The starting design is a 76-residue minibinder that sits along an exposed strand of its target, a DUF4878 domain-containing protein from an unclassified member of candidate division Zixibacteria.

Target sequence: MKKKKCSYSILVFLLFISCSSGNKPKDTVMSFFGAMRSADTLGIERTLDLEQILAERKNEFLETGRTAEAESLNKDKLIGELTVGNLNQMWLKNQIVVGKTEKQGDTATVEVSFIDTNTGTQYYNKMALYRKDKVWKIFAFKVLK

Starting design: MKEYIMVQVEIKADGYEYTVLATGPKRIVGEFASPIRKLADKIDNYSSEEIIAVIRDLLQDITESLAELEVEDEEE

The predicted pose of the binder on its target:
Amino acid sequence: MKKKKCSYSILVFLLFISCSSGNKPKDTVMSFFGAMRSADTLGIERTLDLEQILAERKNEFLETGRTAEAESLNKDKLIGELTVGNLNQMWLKNQIVVGKTEKQGDTATVEVSFIDTNTGTQYYNKMALYRKDKVWKIFAFKVLK
Amino acid sequence: MKEYIMVQVEIKADGYEYTVLATGPKRIVGEFASPIRKLADKIDNYSSEEIIAVIRDLLQDITESLAELEVEDEEE
């Protein structure tokens, strides 16, 4: 039998204490959708700035006259919508293309296309991210209805 | 019982990286990966909108072909 020596560099410890250039905004976006698919609440919390997303979602409700929904929304309800609720169903019934990334220092945008392959309907979203403590987090996106 | 998977297919064109996160029953999703990987040679000159449109059309063509095979679970 051939003996293969798998000596992949475990530079994770050294790279983690130094500024890592290996993390990409796109990786955070893909991890977020993976967490949605598996209903992984910890994965949602690691990939999103939930406080900023919650504030933006409340503002969306207020701007459309849905004040009761804005006032009742909290972090647990938002996580519920993303893991098992209406947002999860609305987005994950589509095939997802994670597309163009534009990065400028510690901020980035990632384009996301949702494609309903049965109808050809296509929706897009532009996710905004920042890097803090060497970790990219999503802090803004729009909910499409 | 159908096996449910998620496939990540990366395409690099026009200086950008695109990833298709296709999910669904293994038979359906498994049919996306090879055709999508073959796009790279011919879409290097395309704009991002053209690349997305080609991906959409390919996904839709495969989905239509598979729908004629009764993708509902007759075994269930």
């Amino acid at each position: 039998m051939k003996k293969k020596k798998c000596s992949y560099s475990i530079l994770v410890f050294l790279l983690f204490i130094s500024c890592s250039s290996g993390n990409k905004p796109k990786d955070t976006v893909m991890s977020f959708f993976g967490a949605m698919r598996s209903a992984d609440t910890l994965g949602i919390e690691r990939t999103l700035d939930l406080e900023q997303i919650l504030a933006e979602r409340k503002n969306e409700f207020l701007e459309t006259g849905r004040t009761a929904e804005a006032e009742s929304l909290n972090k647990d309800k938002l996580i519920g919508e993303l893991t098992v609720g209406n947002l999860n169903q609305m987005w994950l019934k589509n095939q997802i293309v994670v597309g163009k990334t534009e990065k400028q220092g510690d901020t980035a945008t990632v384009e996301v296309s949702f494609i309903d392959t049965n109808t050809g309907t296509q929706y897009y979203n532009k996710m905004a991210l920042y890097r803090k403590d060497k970790v990219w987090k999503i802090f803004a996106f729009k909910v499409l209805k | 019982m159908k096996e449910y998977i998620m496939v990540q297919v990366e395409i690099k064109a026009d200086g950008y990286e695109y990833t298709v996160l296709a999910t669904g029953p293994k038979r359906i999703v498994g049919e996306f990966a090879s055709p999508i990987r073959k796009l790279a040679d011919k879409i290097d000159n395309y704009s991002s909108e053209e690349i997305i449109a080609v991906i959409r059309d390919l996904l839709q063509d495969i989905t239509e072909s598979l729908a004629e095979l009764e993708v509902e679970d007759e075994e269930e």

The binder's second strand pairs with the target's, with backbone hydrogen bonds running from binder T19 and L21 to target V98 and I96. Some binder side chains reach K26, M30 and R37 on a helical part of the target, while the binder's second helix lies across target Q95, V97, I115 and T117. All structures and binding changes here are computed by a model, not measured.

## L21Q

Binder L21, on the pairing strand, nestles among target M30, F33, I96 and V98. Replacing it with glutamine is predicted to weaken binding sharply relative to the starting design. The model cannot place this variant with confidence, so it offers no reliable new contacts. The likely problem is that a polar amide gives up water to enter a greasy patch with few hydrogen-bond partners.

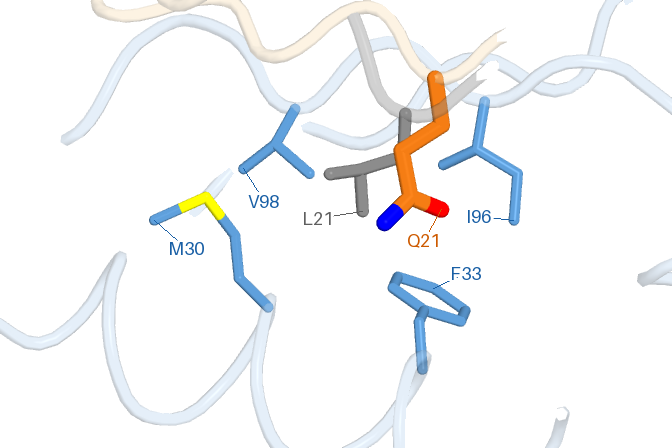
L21Q overlaid on the starting pose, with the old side chain in gray, the new one in orange, and target M30, F33, I96 and V98 in blue. Dashes in these pictures mark polar contacts in a single prediction; the discussion ignores those that don't recur across predictions.

## T63H

On the binder's second helix, T63 rests against T117 in a target loop and hydrogen-bonds to it. Histidine here is predicted to weaken binding, and the binder's placement becomes uncertain. Histidine can also form hydrogen bonds, but its ring may not fit where the compact threonine does.

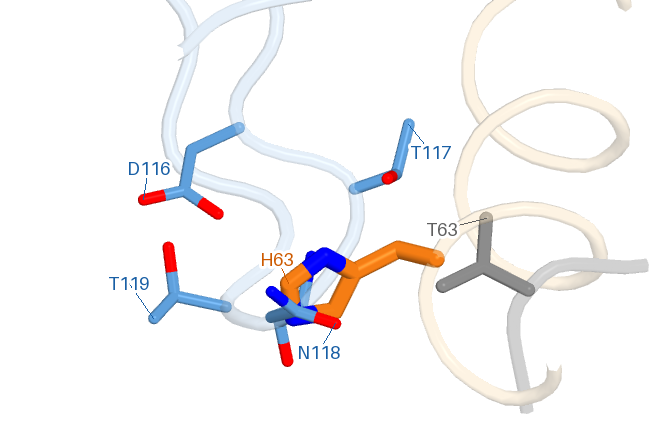
T63H overlaid on the starting pose, beside target D116, T117, N118 and T119.

## T63S

Serine keeps the hydroxyl of binder T63, the neighbor of target T117, and drops its methyl group. The prediction is weaker binding, with no dependable arrangement of the complex. A hydroxyl alone is apparently not enough. Threonine's methyl may add packing and help hold the side chain in a useful orientation.

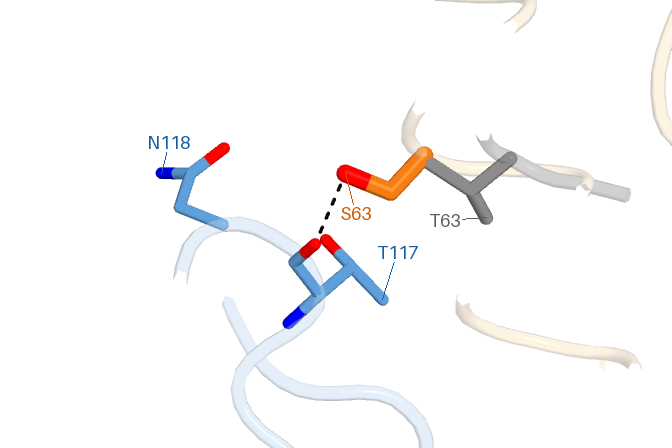
T63S with target T117 and N118.

## I55L

Binder I55, also on the second helix, joins V20 and I52 in covering target V97. Leucine has the same atoms as isoleucine but branches one carbon farther from the backbone. The swap is predicted to weaken binding greatly, and the model finds no convincing way to dock the variant. Since both residues are hydrophobic, the result suggests that this cluster depends on exact shape.

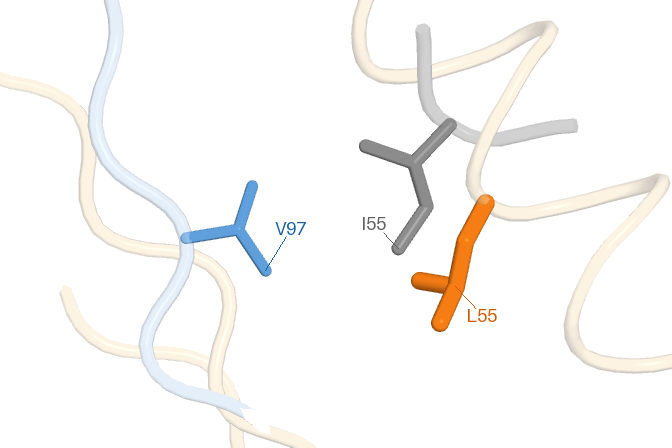
I55L next to target V97.

## L59D

One helical turn along, binder L59 leans on target Q95. With aspartate in its place, predicted binding is much weaker and the contacts cannot be trusted. Glutamine has a polar tip, but its carbon stem offers a surface for a leucine to cover. A short, charged aspartate probably loses that packing and is costly to shield from water.

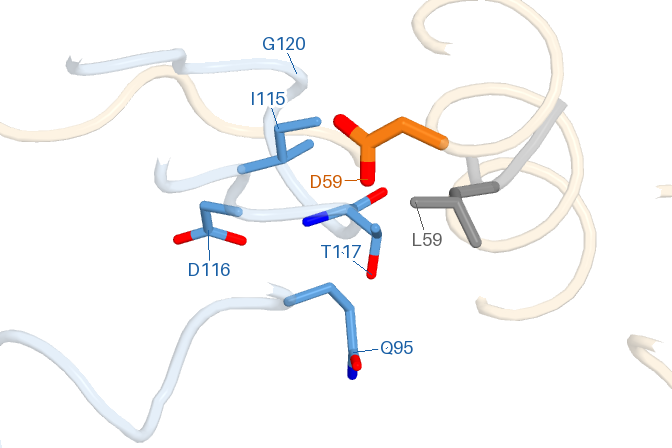
L59D overlaid on the starting pose, near target Q95, I115, D116, T117 and G120.

## T23E

Binder T23, on the pairing strand, touches target R37 and makes a backbone hydrogen bond to target Q95. The mutation to glutamate puts a negative charge near that arginine. It is predicted to weaken binding. The modelled complex is too uncertain to establish a salt bridge, and any attraction may be outweighed by losing threonine, whose branch next to the backbone suits a strand.

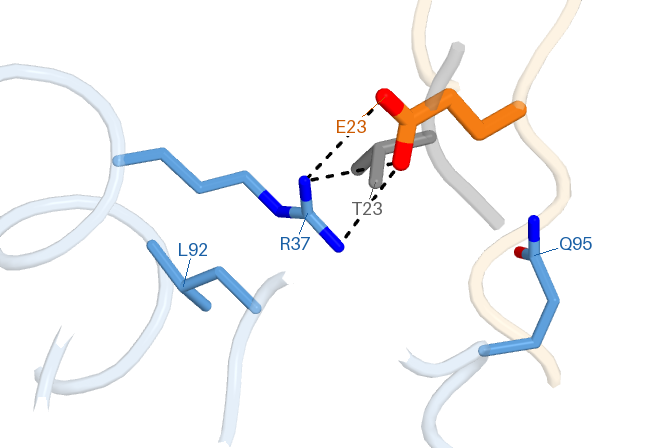
T23E with target R37, L92 and Q95.

## I55P

This variant puts proline in place of binder I55, which contacts target V97. A large loss of binding is predicted, and no reliable pose emerges. Like leucine, proline cannot reproduce isoleucine's shape. It also lacks the backbone NH that a helix uses for hydrogen bonding, so it may distort the helix itself.

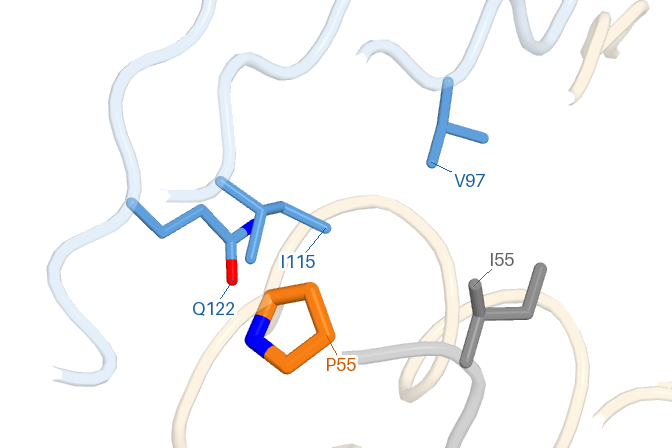
I55P overlaid on the starting pose, near target V97, I115 and Q122.

## V20F

Binder V20 meets target V97 from the pairing strand. Enlarging it to phenylalanine is predicted to weaken binding severely, leaving the binder's position unresolved. With binder I52 and I55 already gathered around the same target valine, there is probably no room for an aromatic ring.

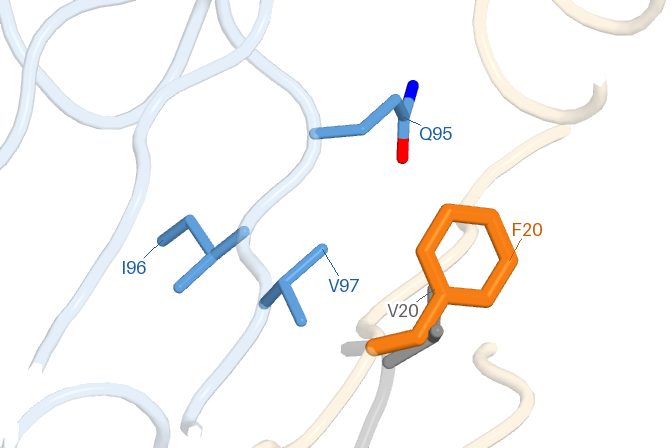
V20F overlaid on the starting pose, alongside target Q95, I96 and V97.

## L59R

Here binder L59, which lies against target Q95, becomes a long, positively charged arginine. Predicted binding drops steeply, and the model does not settle on a trustworthy complex. Both charges now fare badly at this position, which points to a need for a moderately sized nonpolar side chain.

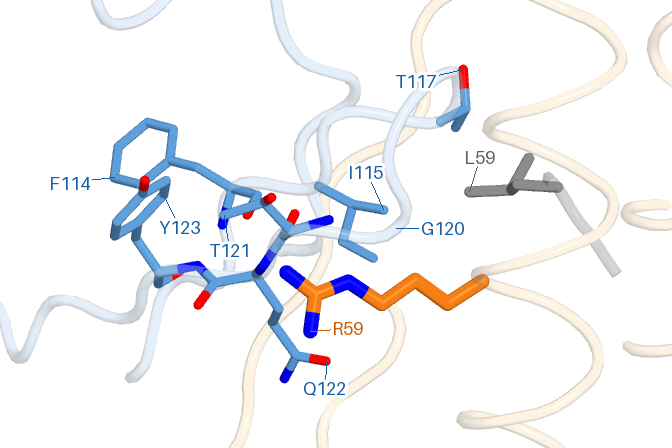
L59R overlaid on the starting pose, with target residues including I115, T117, G120 and Q122.

## Y16D

Binder Y16 lies against target K100 at one end of the pairing strand. Aspartate trades its ring for a charge opposite to the lysine's. This mutation is predicted to weaken binding by a wide margin, with no clear docking geometry. A broad ring along the lysine's carbon chain is plausibly worth more than a charge pair exposed to water.

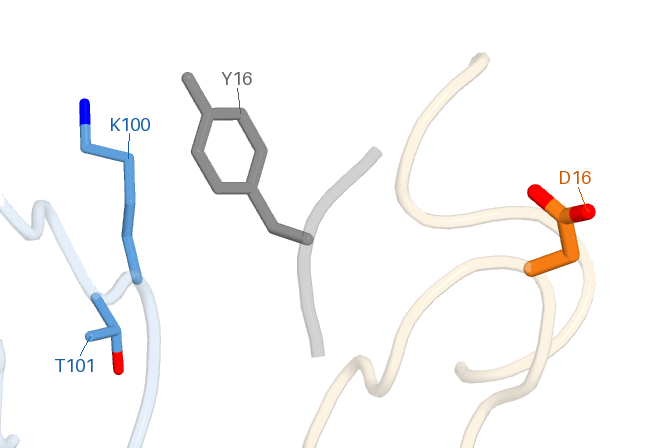
Y16D overlaid on the starting pose, beside target K100 and T101.

## L21R

Arginine replaces binder L21 in the patch formed by target M30, F33, I96 and V98. The model predicts far weaker binding and is unsure where the binder sits. As with glutamine, the likely cost is burying a polar group among hydrophobic ones, now with extra length and a full charge.

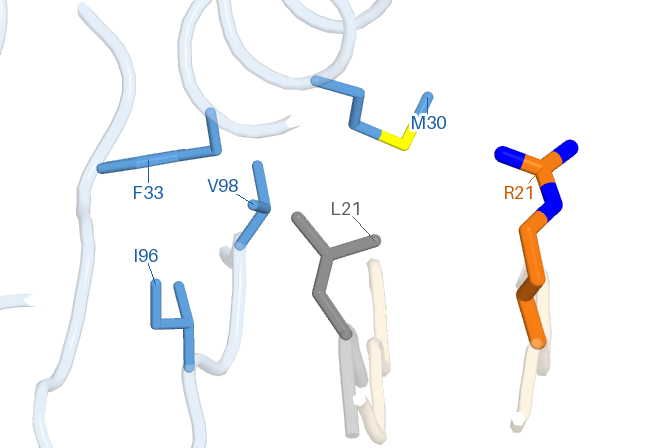
L21R overlaid on the starting pose, among target M30, F33, I96 and V98.

## T63G

Glycine removes the side chain that binder T63 presents to target T117. Binding is predicted to weaken, and the interface is too uncertain to describe. Lost packing and a more flexible helix could both contribute. Together with histidine and serine, this suggests that threonine's size and shape suit the spot.

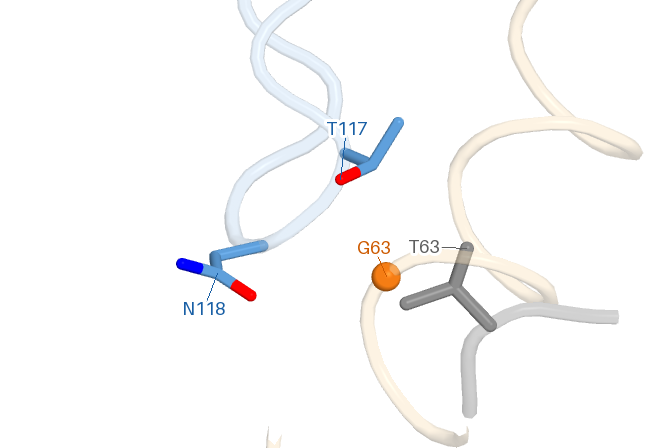
T63G with target T117 and N118.

## L21I

Binder L21, in contact with target M30, F33, I96 and V98, changes to its isomer isoleucine. This is predicted to strengthen binding greatly, and the variant replaces the starting design as the best design so far.

I21 keeps the backbone hydrogen bond to target I96 and still presses against M30 and I96, though no longer against F33 or V98. Elsewhere, binder S48 gains a hydrogen bond to target E111. The local contacts alone do not explain the gain. One reasonable inference is that isoleucine stays hydrophobic, unlike glutamine or arginine, while its preference for strands steadies the pairing.

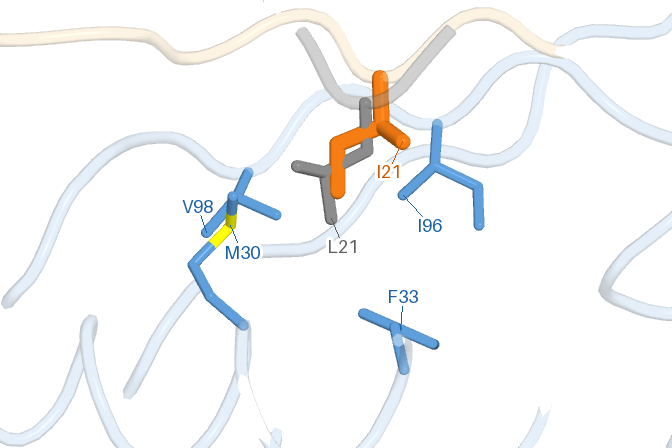
L21I among target M30, F33, I96 and V98.

## R56M

With L21I carried forward, methionine replaces binder R56, a helix residue that lies across target I115 and hydrogen-bonds to target Q122. Against the best design so far, the mutation is predicted to weaken binding drastically, and no credible pose remains. Methionine can mimic arginine's carbon stem but not its charged, hydrogen-bonding tip, so the link to Q122 is probably an important part of the loss.

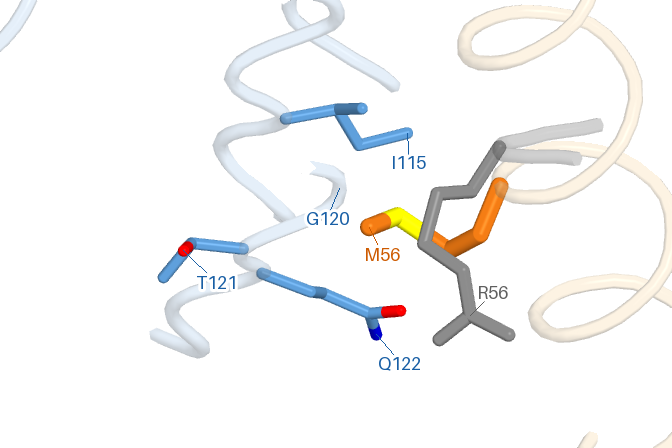
R56M overlaid on the L21I design's pose, near target I115, G120, T121 and Q122.

## Q60V

Binder Q60, on the second helix, only grazes target T117, N118, T119 and G120. Valine at this position is predicted to strengthen binding, so it joins L21I in the best design so far. V60 makes a definite packing contact with target T117. A compact nonpolar side chain likely settles against that threonine more readily than a long, flexible glutamine does.

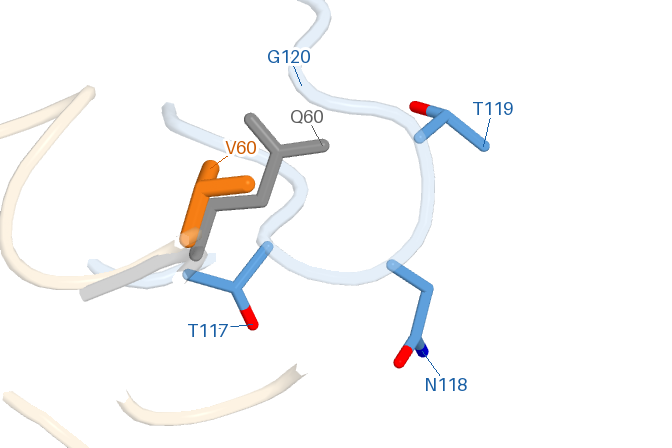
Q60V with target T117, N118, T119 and G120.

## V71A

Binder V71 sits in a loop and has no consistent contact with the target. Trimming it to alanine is predicted to weaken binding relative to L21I+Q60V, so the valine stays. A71 makes no lasting contact either, and the interface offers no explanation for the loss.

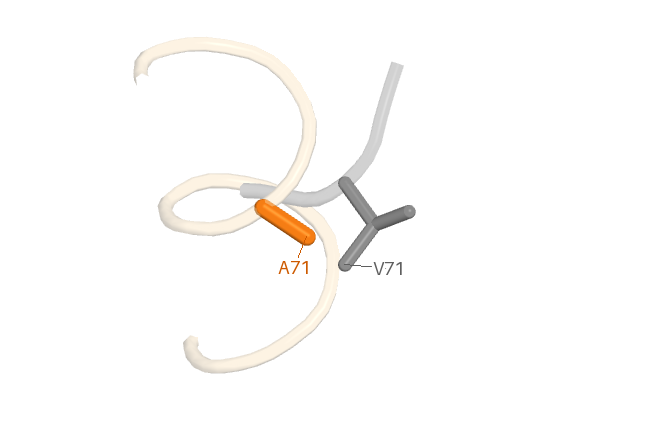
V71A, with no target residue close enough to be drawn.

## What this target wants

The best design overall is L21I+Q60V, which has a confidently modelled interface and is predicted to bind far more strongly than the starting design.

Final design: MKEYIMVQVEIKADGYEYTVIATGPKRIVGEFASPIRKLADKIDNYSSEEIIAVIRDLLVDITESLAELEVEDEEE

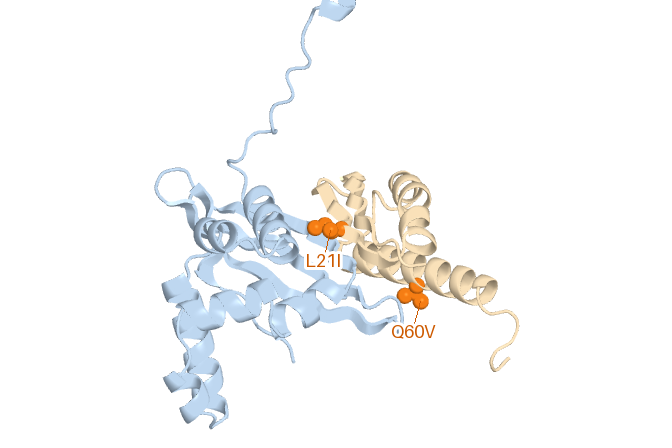
The final complex, with the target in pale blue, the binder in pale orange, and the side chains changed by L21I+Q60V as orange spheres.

The predictions favor a binder that pairs a strand with target I96 and V98 and flanks it with closely fitting hydrophobic side chains. At binder position 21, facing target M30 and I96, isoleucine is the best of the residues tried. Around target V97, the model prefers a small valine at binder position 20 and isoleucine at 55. Toward the ends of the strand, it prefers binder Y16 and T23 to the acidic replacements tried, despite the positive target residues nearby.

On the binder's helix, the predictions favor arginine at 56 to reach target I115 and Q122, leucine at 59 against target Q95 and T117, and compact, branched residues at 60 and 63 beside T117. Binder T63 still touches T117 in the final design but no longer hydrogen-bonds to it, so its shape may matter more than that bond.

The changes to avoid, by these predictions, are polar or charged residues at binder position 21, charges at 59, extra bulk at 20, proline at 55 and loss of the polar tip at 56. Even isomers need to be judged site by site, since exchanging leucine and isoleucine moves predicted binding a long way at both 21 and 55.